# A nanobody at the surface of a Streblomastix SH3 domain protein

An isoleucine on a strand of the target lay against three aromatic side chains of the starting nanobody. That target was an SH3 domain-containing protein from Streblomastix strix. Every structure and outcome described here was predicted by computer, and none was tested experimentally.

Target sequence: MSISSEYFEAIADYRGVKGDANYIAVMKGDVVRLIKKDKEWLTVQKDGDIGKVPKGILIQKENKISSEDIIGYN

Starting nanobody: QVQLQESGGGLVQAGGSLRLSCTTSGFTSDRYIMSWFRQAPGEEREFVGAIFWSVDFTDYADSVKGRFTISRDNAKNTFYLQMNSLKTEDTAVYYCAAGLPGGVSYSSEGRYKYWGQGTQVTVSS

Predicted structure:
């Protein structure tokens, strides 16, 4: 199933896995770009790096925030 | 102990193809970012391409996209750089590299802890 938003926000820290470059560290509040979705993991891009982060600490951001802002409801 | 050794370099005419090999020992590549860099005389090493095996992600420098492909054998102890449509500006010493988790981009040489000795590729016009 396609996701309309390509961006997620970390709601907790994740330190990655020592000695394994397939996992990436994130801090609470980081915004990351989705690359691939698996059962328990999202593969995400952050600051020119790629790696897995647990799904449970990522929440999808609406990719339409700028579009709705442009529409101009005050 | 982690060791990397490149091979397969040589002289090739422009428009030709070469396949470079990187033989690894002391680890399997599953936990590492594996990459190729190259260095022309008097230049800094530049990123060519990288692969994240576990997440099936590859990226390439713009100058080689569509011409170069990274792959690995089933034993996971050799990975390759297939170079097609070679140009004279591809002339360089080519290095394979392996990276651990870090805070820097996979396109930066500072991401990579282990390096091979290099193999010369010379593309003649």
């Amino acid at each position: 199933m396609s996701i309309s938003s390509e961006y997620f926000e970390a709601i907790a820290d994740y330190r990655g896995v020592k000695g394994d470059a397939n996992y990436i560290a994130v801090m609470k509040g980081d915004v990351v770009r989705l690359i691939k979705k698996d059962k328990e993991w999202l593969t995400v891009q952050k600051d020119g790096d790629i790696g897995k982060v647990p799904k449970g600490i990522l929440i999808q951001k609406e990719n339409k925030i700028s579009s709705e802002d442009i529409i101009g409801y005050n | 102990q982690v060791q990397l050794q490149e091979s397969g370099g040589g002289l090739v005419q422009a428009g030709g193809s070469l396949r470079l090999s990187c033989t690894t020992s002391g680890f399997t590549s599953d936990r590492y970012i594996m990459s190729w860099f190259r260095q022309a005389p008097g230049e800094e090493r530049e990123f060519v391409g990288a692969i994240f095996w576990s997440v099936d992600f590859t990226d390439y420098a713009d100058s080689v996209k569509g011409r170069f492909t990274i792959s690995r054998d089933n034993a996971k102890n050799t990975f390759y750089l297939q170079m097609n449509s070679l140009k004279t500006e591809d002339t360089a010493v080519y290095y394979c590299a392996a990276g651990l988790p870090g805070g820097v981009s996979y396109s930066s040489e500072g991401r990579y802890k282990y390096w091979g000795q290099g193999t010369q590729v010379t593309v003649s016009s």

Numbering runs sequentially along each chain, not by an antibody scheme. The isoleucine was target Ile50, and the binder's rings were Phe52 and Phe57 in CDR2 and Tyr106 in CDR3. The binder's CDR1 and part of CDR3 met the target loop from Gly19 to Asn22. Each mutant carried one edit to the best binder so far, called the reference.

## Around target Gly48, Asp49 and Ile50

Relative to the reference, p.Ser105Asp in CDR3 lowered predicted affinity. The serine had rested on target Gly48 and hydrogen-bonded to its backbone, whereas the mutant could not be placed reliably. Aspartate probably could not donate that bond, and it may have been repelled by target Asp47 and Asp49.

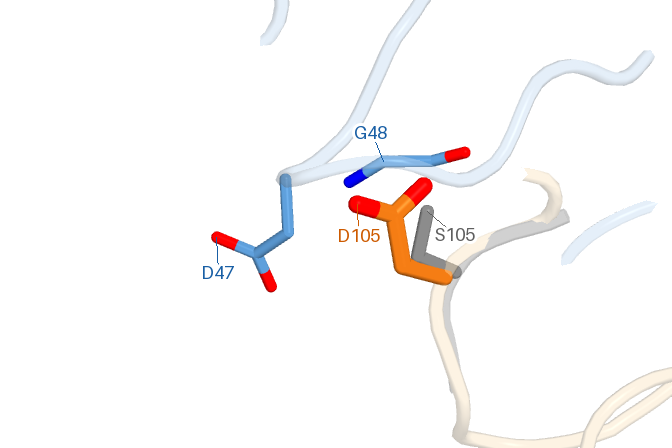
The p.Ser105Asp edit, with the old side chain in gray, the new one in orange, and target Asp47 and Gly48 in blue. The close-ups each come from a single predicted structure, whose polar contacts are dashed; only those that persist from model to model count as bonds in the text.

Introducing p.Phe52Tyr in CDR2 gave looser predicted binding. The phenylalanine had leaned against target Ile50. With a hydroxyl added, no dependable arrangement emerged, so the contacts did not explain the loss.

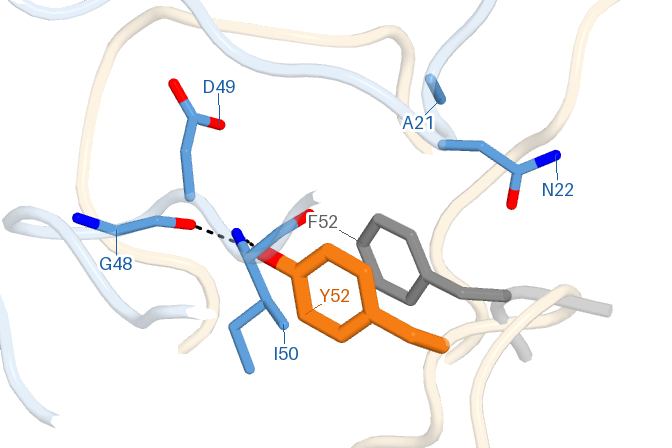
The p.Phe52Tyr edit beside target Ala21, Asp49 and Ile50.

The CDR3 edit p.Arg111Ser seemed to hurt modelled binding. Arginine had formed a salt bridge with target Asp49, and the mutant's position was uncertain. A short, neutral serine presumably left that acid without its countercharge.

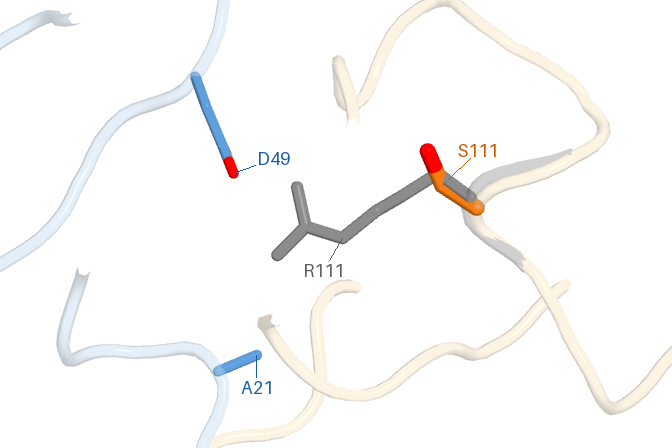
The p.Arg111Ser mutant overlaid on the reference pose, with target Ala21 and Asp49.

The predicted grip of the p.Tyr106Asn mutant loosened. Tyrosine had lain across target Gly48, Asp49 and Ile50, with a main-chain hydrogen bond to the Gly48 backbone. The mutant had no clear binding mode, perhaps because a small polar amide could not cover that surface.

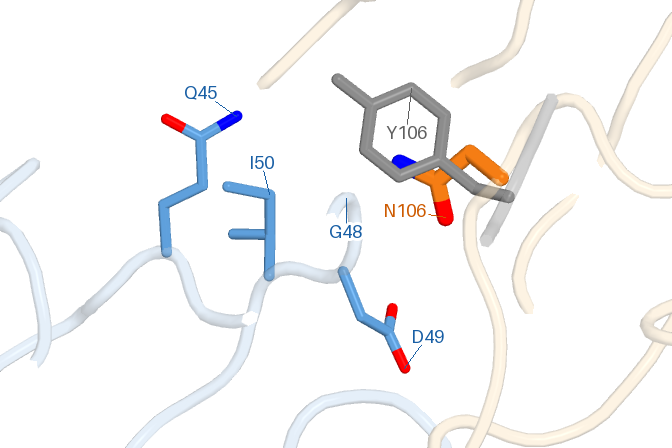
The p.Tyr106Asn mutant overlaid on the reference pose, with target Gly48, Asp49 and Ile50.

At the same position, p.Tyr106Pro was computed to be unfavorable. No trustworthy complex resulted. Proline lacks both the aromatic ring and a backbone amide hydrogen, so it may have compromised packing and main-chain pairing together.

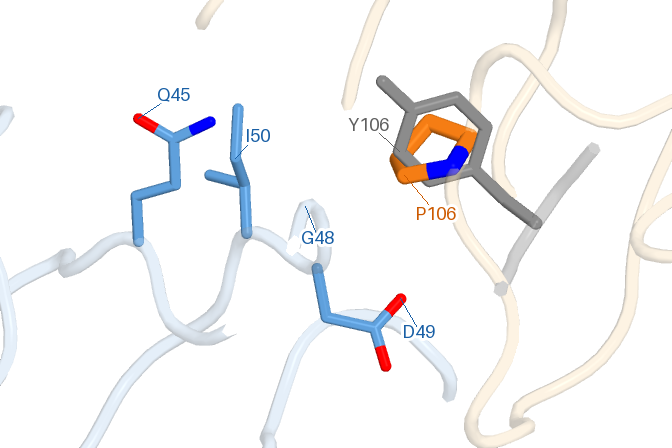
The p.Tyr106Pro edit near target Gly48, Asp49 and Ile50.

Under p.Tyr106His, the modelled interface became weaker. Histidine kept a flat ring, yet this mutant also lacked a reliable placement. Its smaller, more polar ring was probably a poor substitute against target Ile50. The starting nanobody remained the reference.

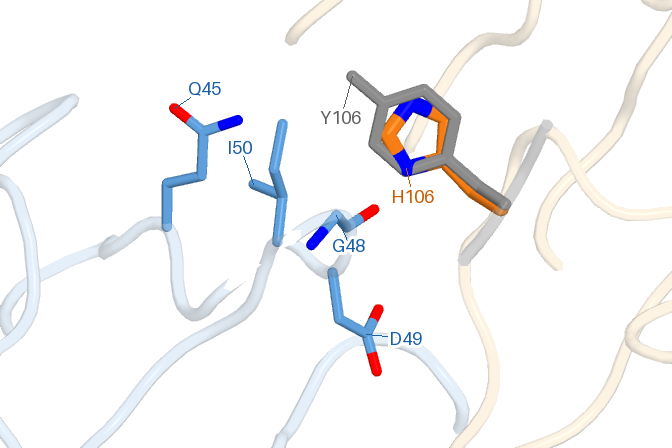
The p.Tyr106His edit with target Gln45, Gly48, Asp49 and Ile50.

## Between the target's Ala21 loop and Ile50 strand

Against that baseline, p.Ile33Val in CDR1 greatly raised predicted affinity, and the mutant became the reference. Valine touched target Ala21 as isoleucine had, while binder Phe52 now reached Ala21 too. Trimming one carbon may have let the target loop settle closer to both side chains.

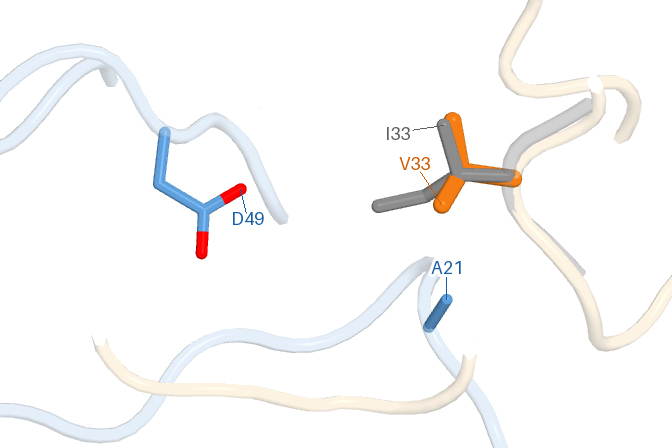
The p.Ile33Val edit with target Ala21 and Asp49.

With p.Phe52Lys introduced, predicted binding was far looser. The ring had spanned target Ala21 and Ile50, and the lysine mutant found no convincing fit. Although target Asp49 was nearby, a flexible, charged chain apparently could not replace a ring between nonpolar partners.

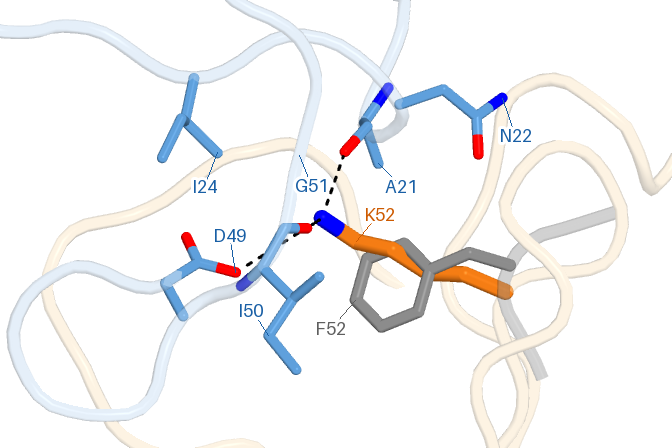
The p.Phe52Lys edit among target Ala21, Ile24, Asp49 and Ile50.

In CDR3, p.Pro101Ile appeared to hurt computed binding badly. Proline had nestled against target Gly19, Asp20 and Ala21, and without it the complex was poorly defined. Isoleucine is also nonpolar, which suggested that proline's compact shape or its restraint of the backbone mattered.

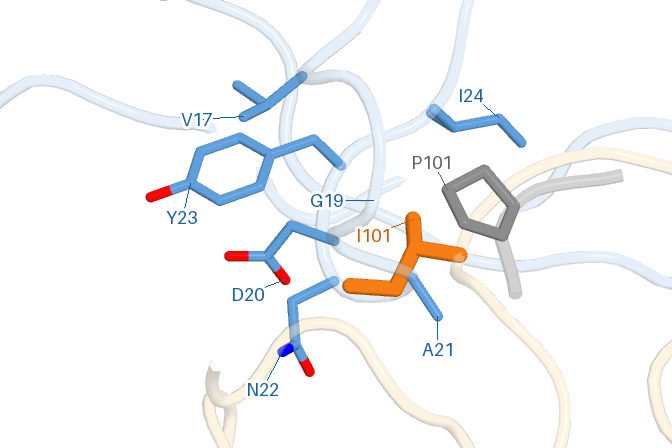
The p.Pro101Ile mutant overlaid on the reference pose, with target Gly19, Asp20 and Ala21.

The modelled hold of the p.Ser105Tyr mutant loosened sharply. Serine's packing and hydrogen bond at target Gly48 gave way to an uncertain placement. Together with the aspartate result, this suggested a site suited to a small, neutral side chain.

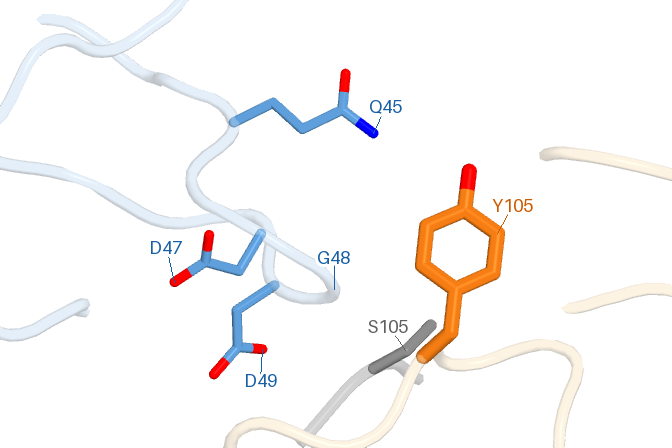
The p.Ser105Tyr edit beside target Asp47, Gly48 and Asp49.

Tried again with binder Val33 present, p.Phe52Tyr was predicted to be favorable and was carried forward. Tyrosine stayed against target Ile50 and hydrogen-bonded to Asp49 and the Ile50 backbone, though it no longer lay on Ala21. Binder Ser105 traded its bond to target Gly48 for a main-chain bond with Asp47, and binder Arg111 gained packing against target Asp49 as binder Tyr106 lost it.

The same edit had thus gone opposite ways in binders that differed only at position 33. The smaller valine may have allowed a geometry in which the hydroxyl found partners.

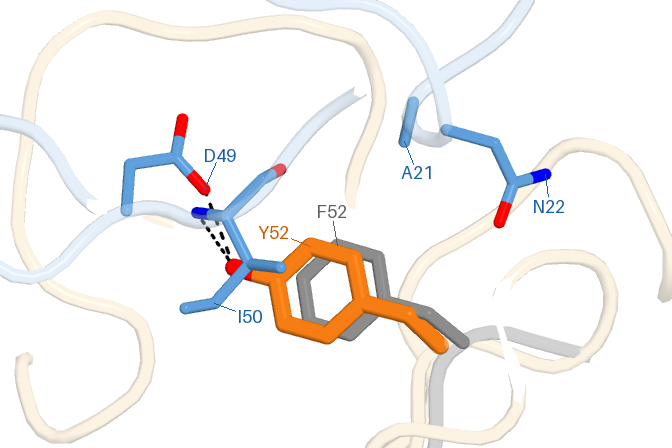
The p.Phe52Tyr edit with target Ala21, Asn22, Asp49 and Ile50.

Under p.Leu100Gly in CDR3, the predicted interface became stronger, and this mutant became the reference. Leucine by then only grazed target Ala21, as did glycine, and binder Arg111 lost its packing on target Asp49. These contacts did not explain the gain, although glycine may have eased the loop's conformation.

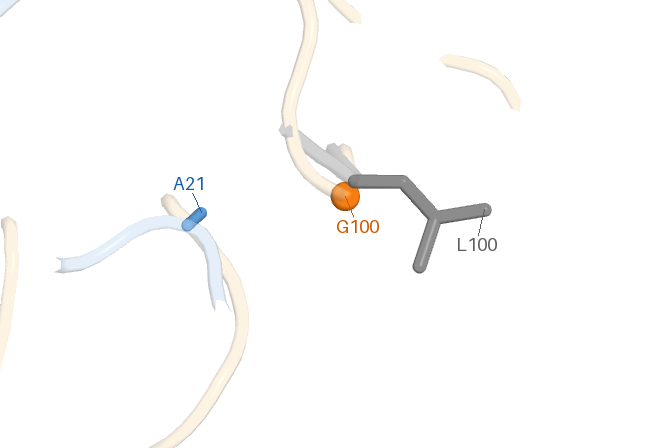
The p.Leu100Gly edit near target Ala21.

Compared with that reference, p.Tyr52Glu greatly lowered predicted affinity. Tyrosine had combined packing on target Ile50 with hydrogen bonds to that strand, while the mutant could not be positioned with confidence. Glutamate removed the ring and probably brought a negative charge too close to target Asp49.

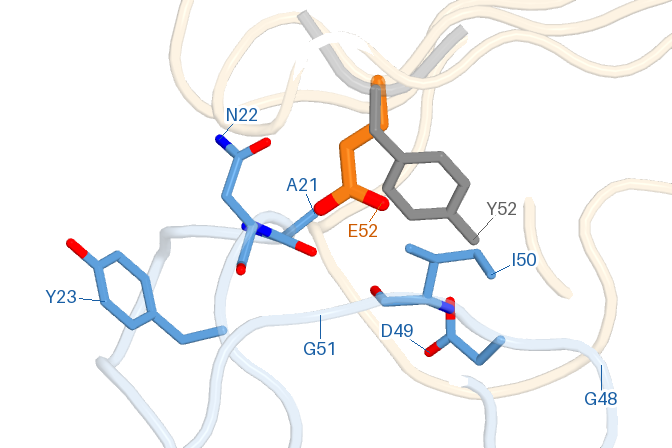
The p.Tyr52Glu mutant overlaid on the reference pose, with target Ala21, Asp49 and Ile50.

## Beside target Asp20 and Lys36

Introducing p.Arg31Lys in CDR1 left predicted binding about steady, so the edit was not kept. Lysine gave up arginine's contact with target Gly19 but retained the packing on Asp20 and the main-chain bond with Ala21. Either long, basic side chain seemed adequate.

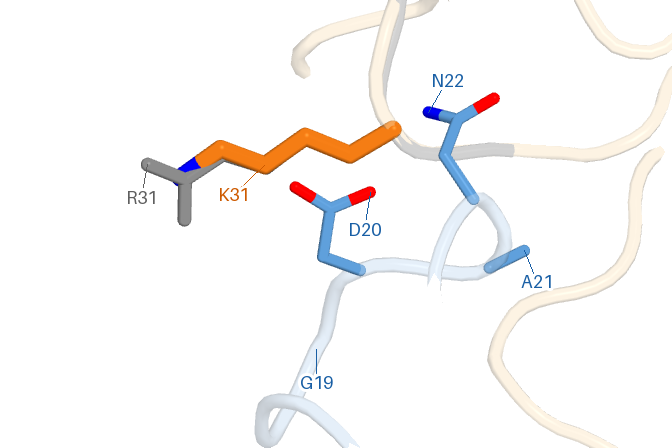
The p.Arg31Lys edit along target Gly19, Asp20, Ala21 and Asn22.

The CDR2 edit p.Asp56Glu seemed not to matter for modelled binding, and the reference stood. Both acids merely brushed target Lys36, so the extra length brought no firm new interaction, despite the opposite charges.

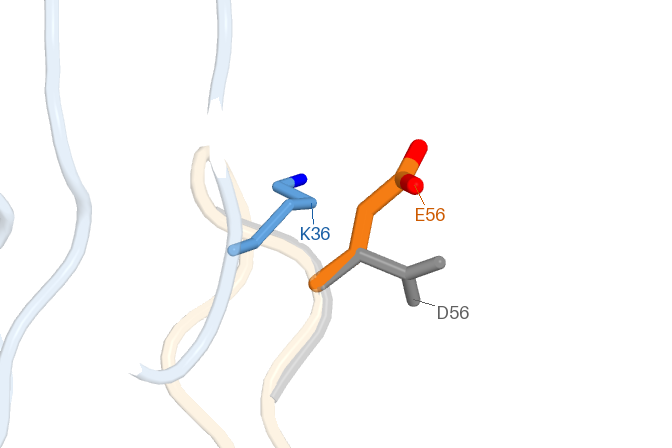
The p.Asp56Glu edit beside target Lys36.

## CDR3 and CDR2 along the target's strands

The predicted grip of the p.Tyr106Val mutant loosened greatly. Valine preserved the main-chain bond with target Gly48 but lost the packing on Gly48 and Ile50. Elsewhere, binder Ser54 gained a hydrogen bond to target Asn22, and binder Val55 lost its backbone bond to target Lys36. As with the other replacements here, the likely cost was losing tyrosine's broad ring.

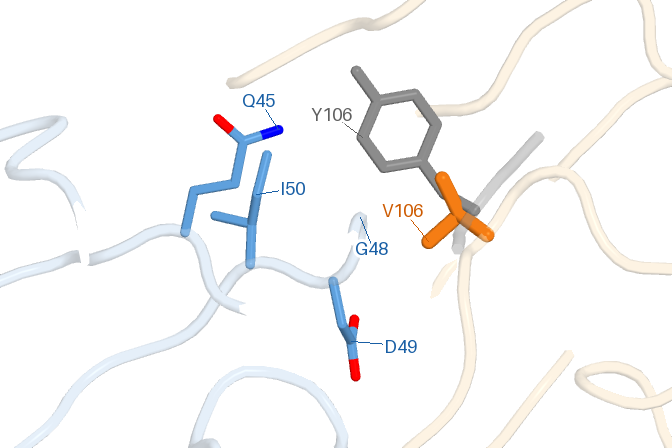
The p.Tyr106Val edit with target Gly48, Asp49 and Ile50.

The CDR3 edit p.Gly103Arg was computed to be unfavorable. Glycine's backbone had hydrogen-bonded to target Asp49, whereas arginine made no lasting contact despite its complementary charge. Binder Ser105 regained its bond to target Gly48, but binder Ser54 lost its packing and backbone bond at target Asn22. Adding a side chain may have reshaped the loop.

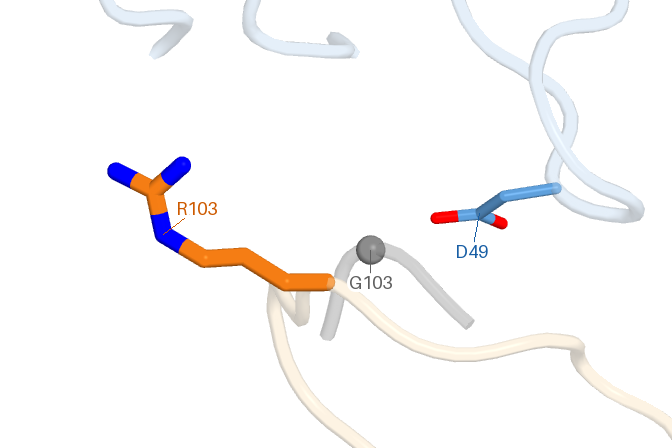
The p.Gly103Arg edit near target Asp49.

Under p.Ser107Thr, also in CDR3, the modelled interface became neither clearly stronger nor weaker, and serine was retained. Neither residue engaged the target consistently, so the added methyl group probably had little to act on.

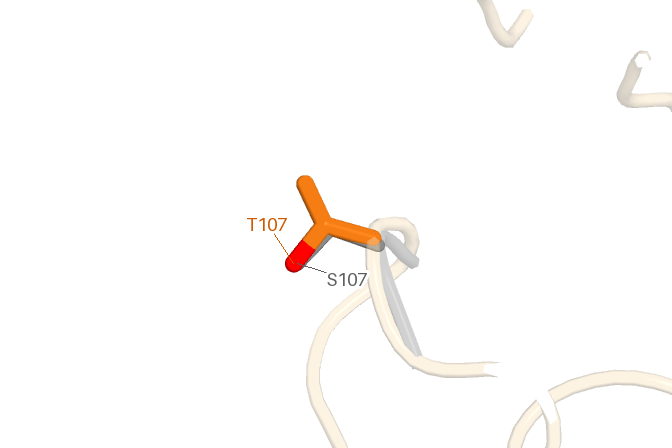
The p.Ser107Thr edit, with no target residue close enough to draw.

With the reference as baseline, p.Phe57Met steeply lowered predicted affinity. Phenylalanine had touched both target Ile35 and Ile50, but methionine reached only Ile50. Binder Tyr52 also lost its bond to the target Ile50 backbone, and binder Val55 its bond to target Lys36. The rigid ring may have braced this whole stretch of CDR2.

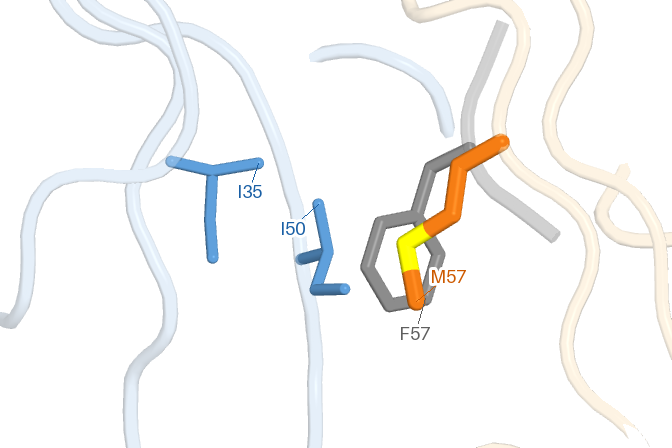
The p.Phe57Met edit beside target Ile35 and Ile50.

## The whole interface

The best design combined p.Ile33Val, p.Phe52Tyr and p.Leu100Gly. It was predicted to bind far better than the starting nanobody, with a confidently modelled interface.

Final nanobody: QVQLQESGGGLVQAGGSLRLSCTTSGFTSDRYVMSWFRQAPGEEREFVGAIYWSVDFTDYADSVKGRFTISRDNAKNTFYLQMNSLKTEDTAVYYCAAGGPGGVSYSSEGRYKYWGQGTQVTVSS

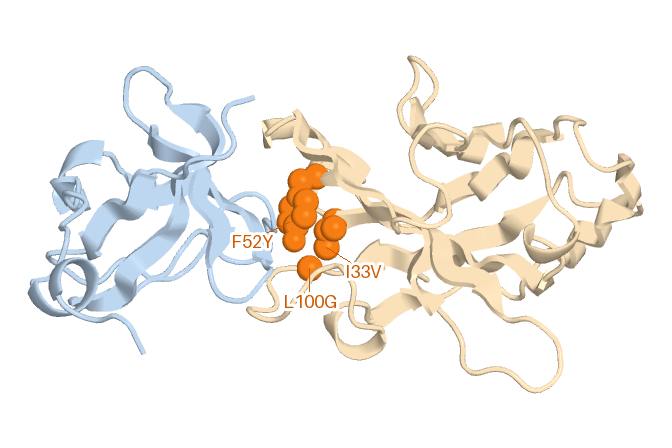
The final complex, with the target in pale blue, the binder in pale orange, and side chains that differ from the start as orange spheres.

The predictions favored a binder that surrounded target Ile50 with aromatic rings: Tyr106 also covering target Gly48, Phe57 reaching target Ile35, and Tyr52 hydrogen-bonding to the target strand. Tyrosine was preferred at binder position 52 only once position 33 held valine. Target Asp49 was best served by a salt bridge from binder Arg111 and hydrogen bonds from Tyr52 and the Gly103 backbone.

Against the target's loops, the predictions favored compact binder residues, namely Val33, Gly100, Pro101 and Ser105, and they tolerated conservative swaps at binder positions 31, 56 and 107. They argued against charge at 52, acid or bulk at 105, smaller or nonaromatic replacements at 57 and 106, and giving up the binder's Pro101, Gly103 or Arg111.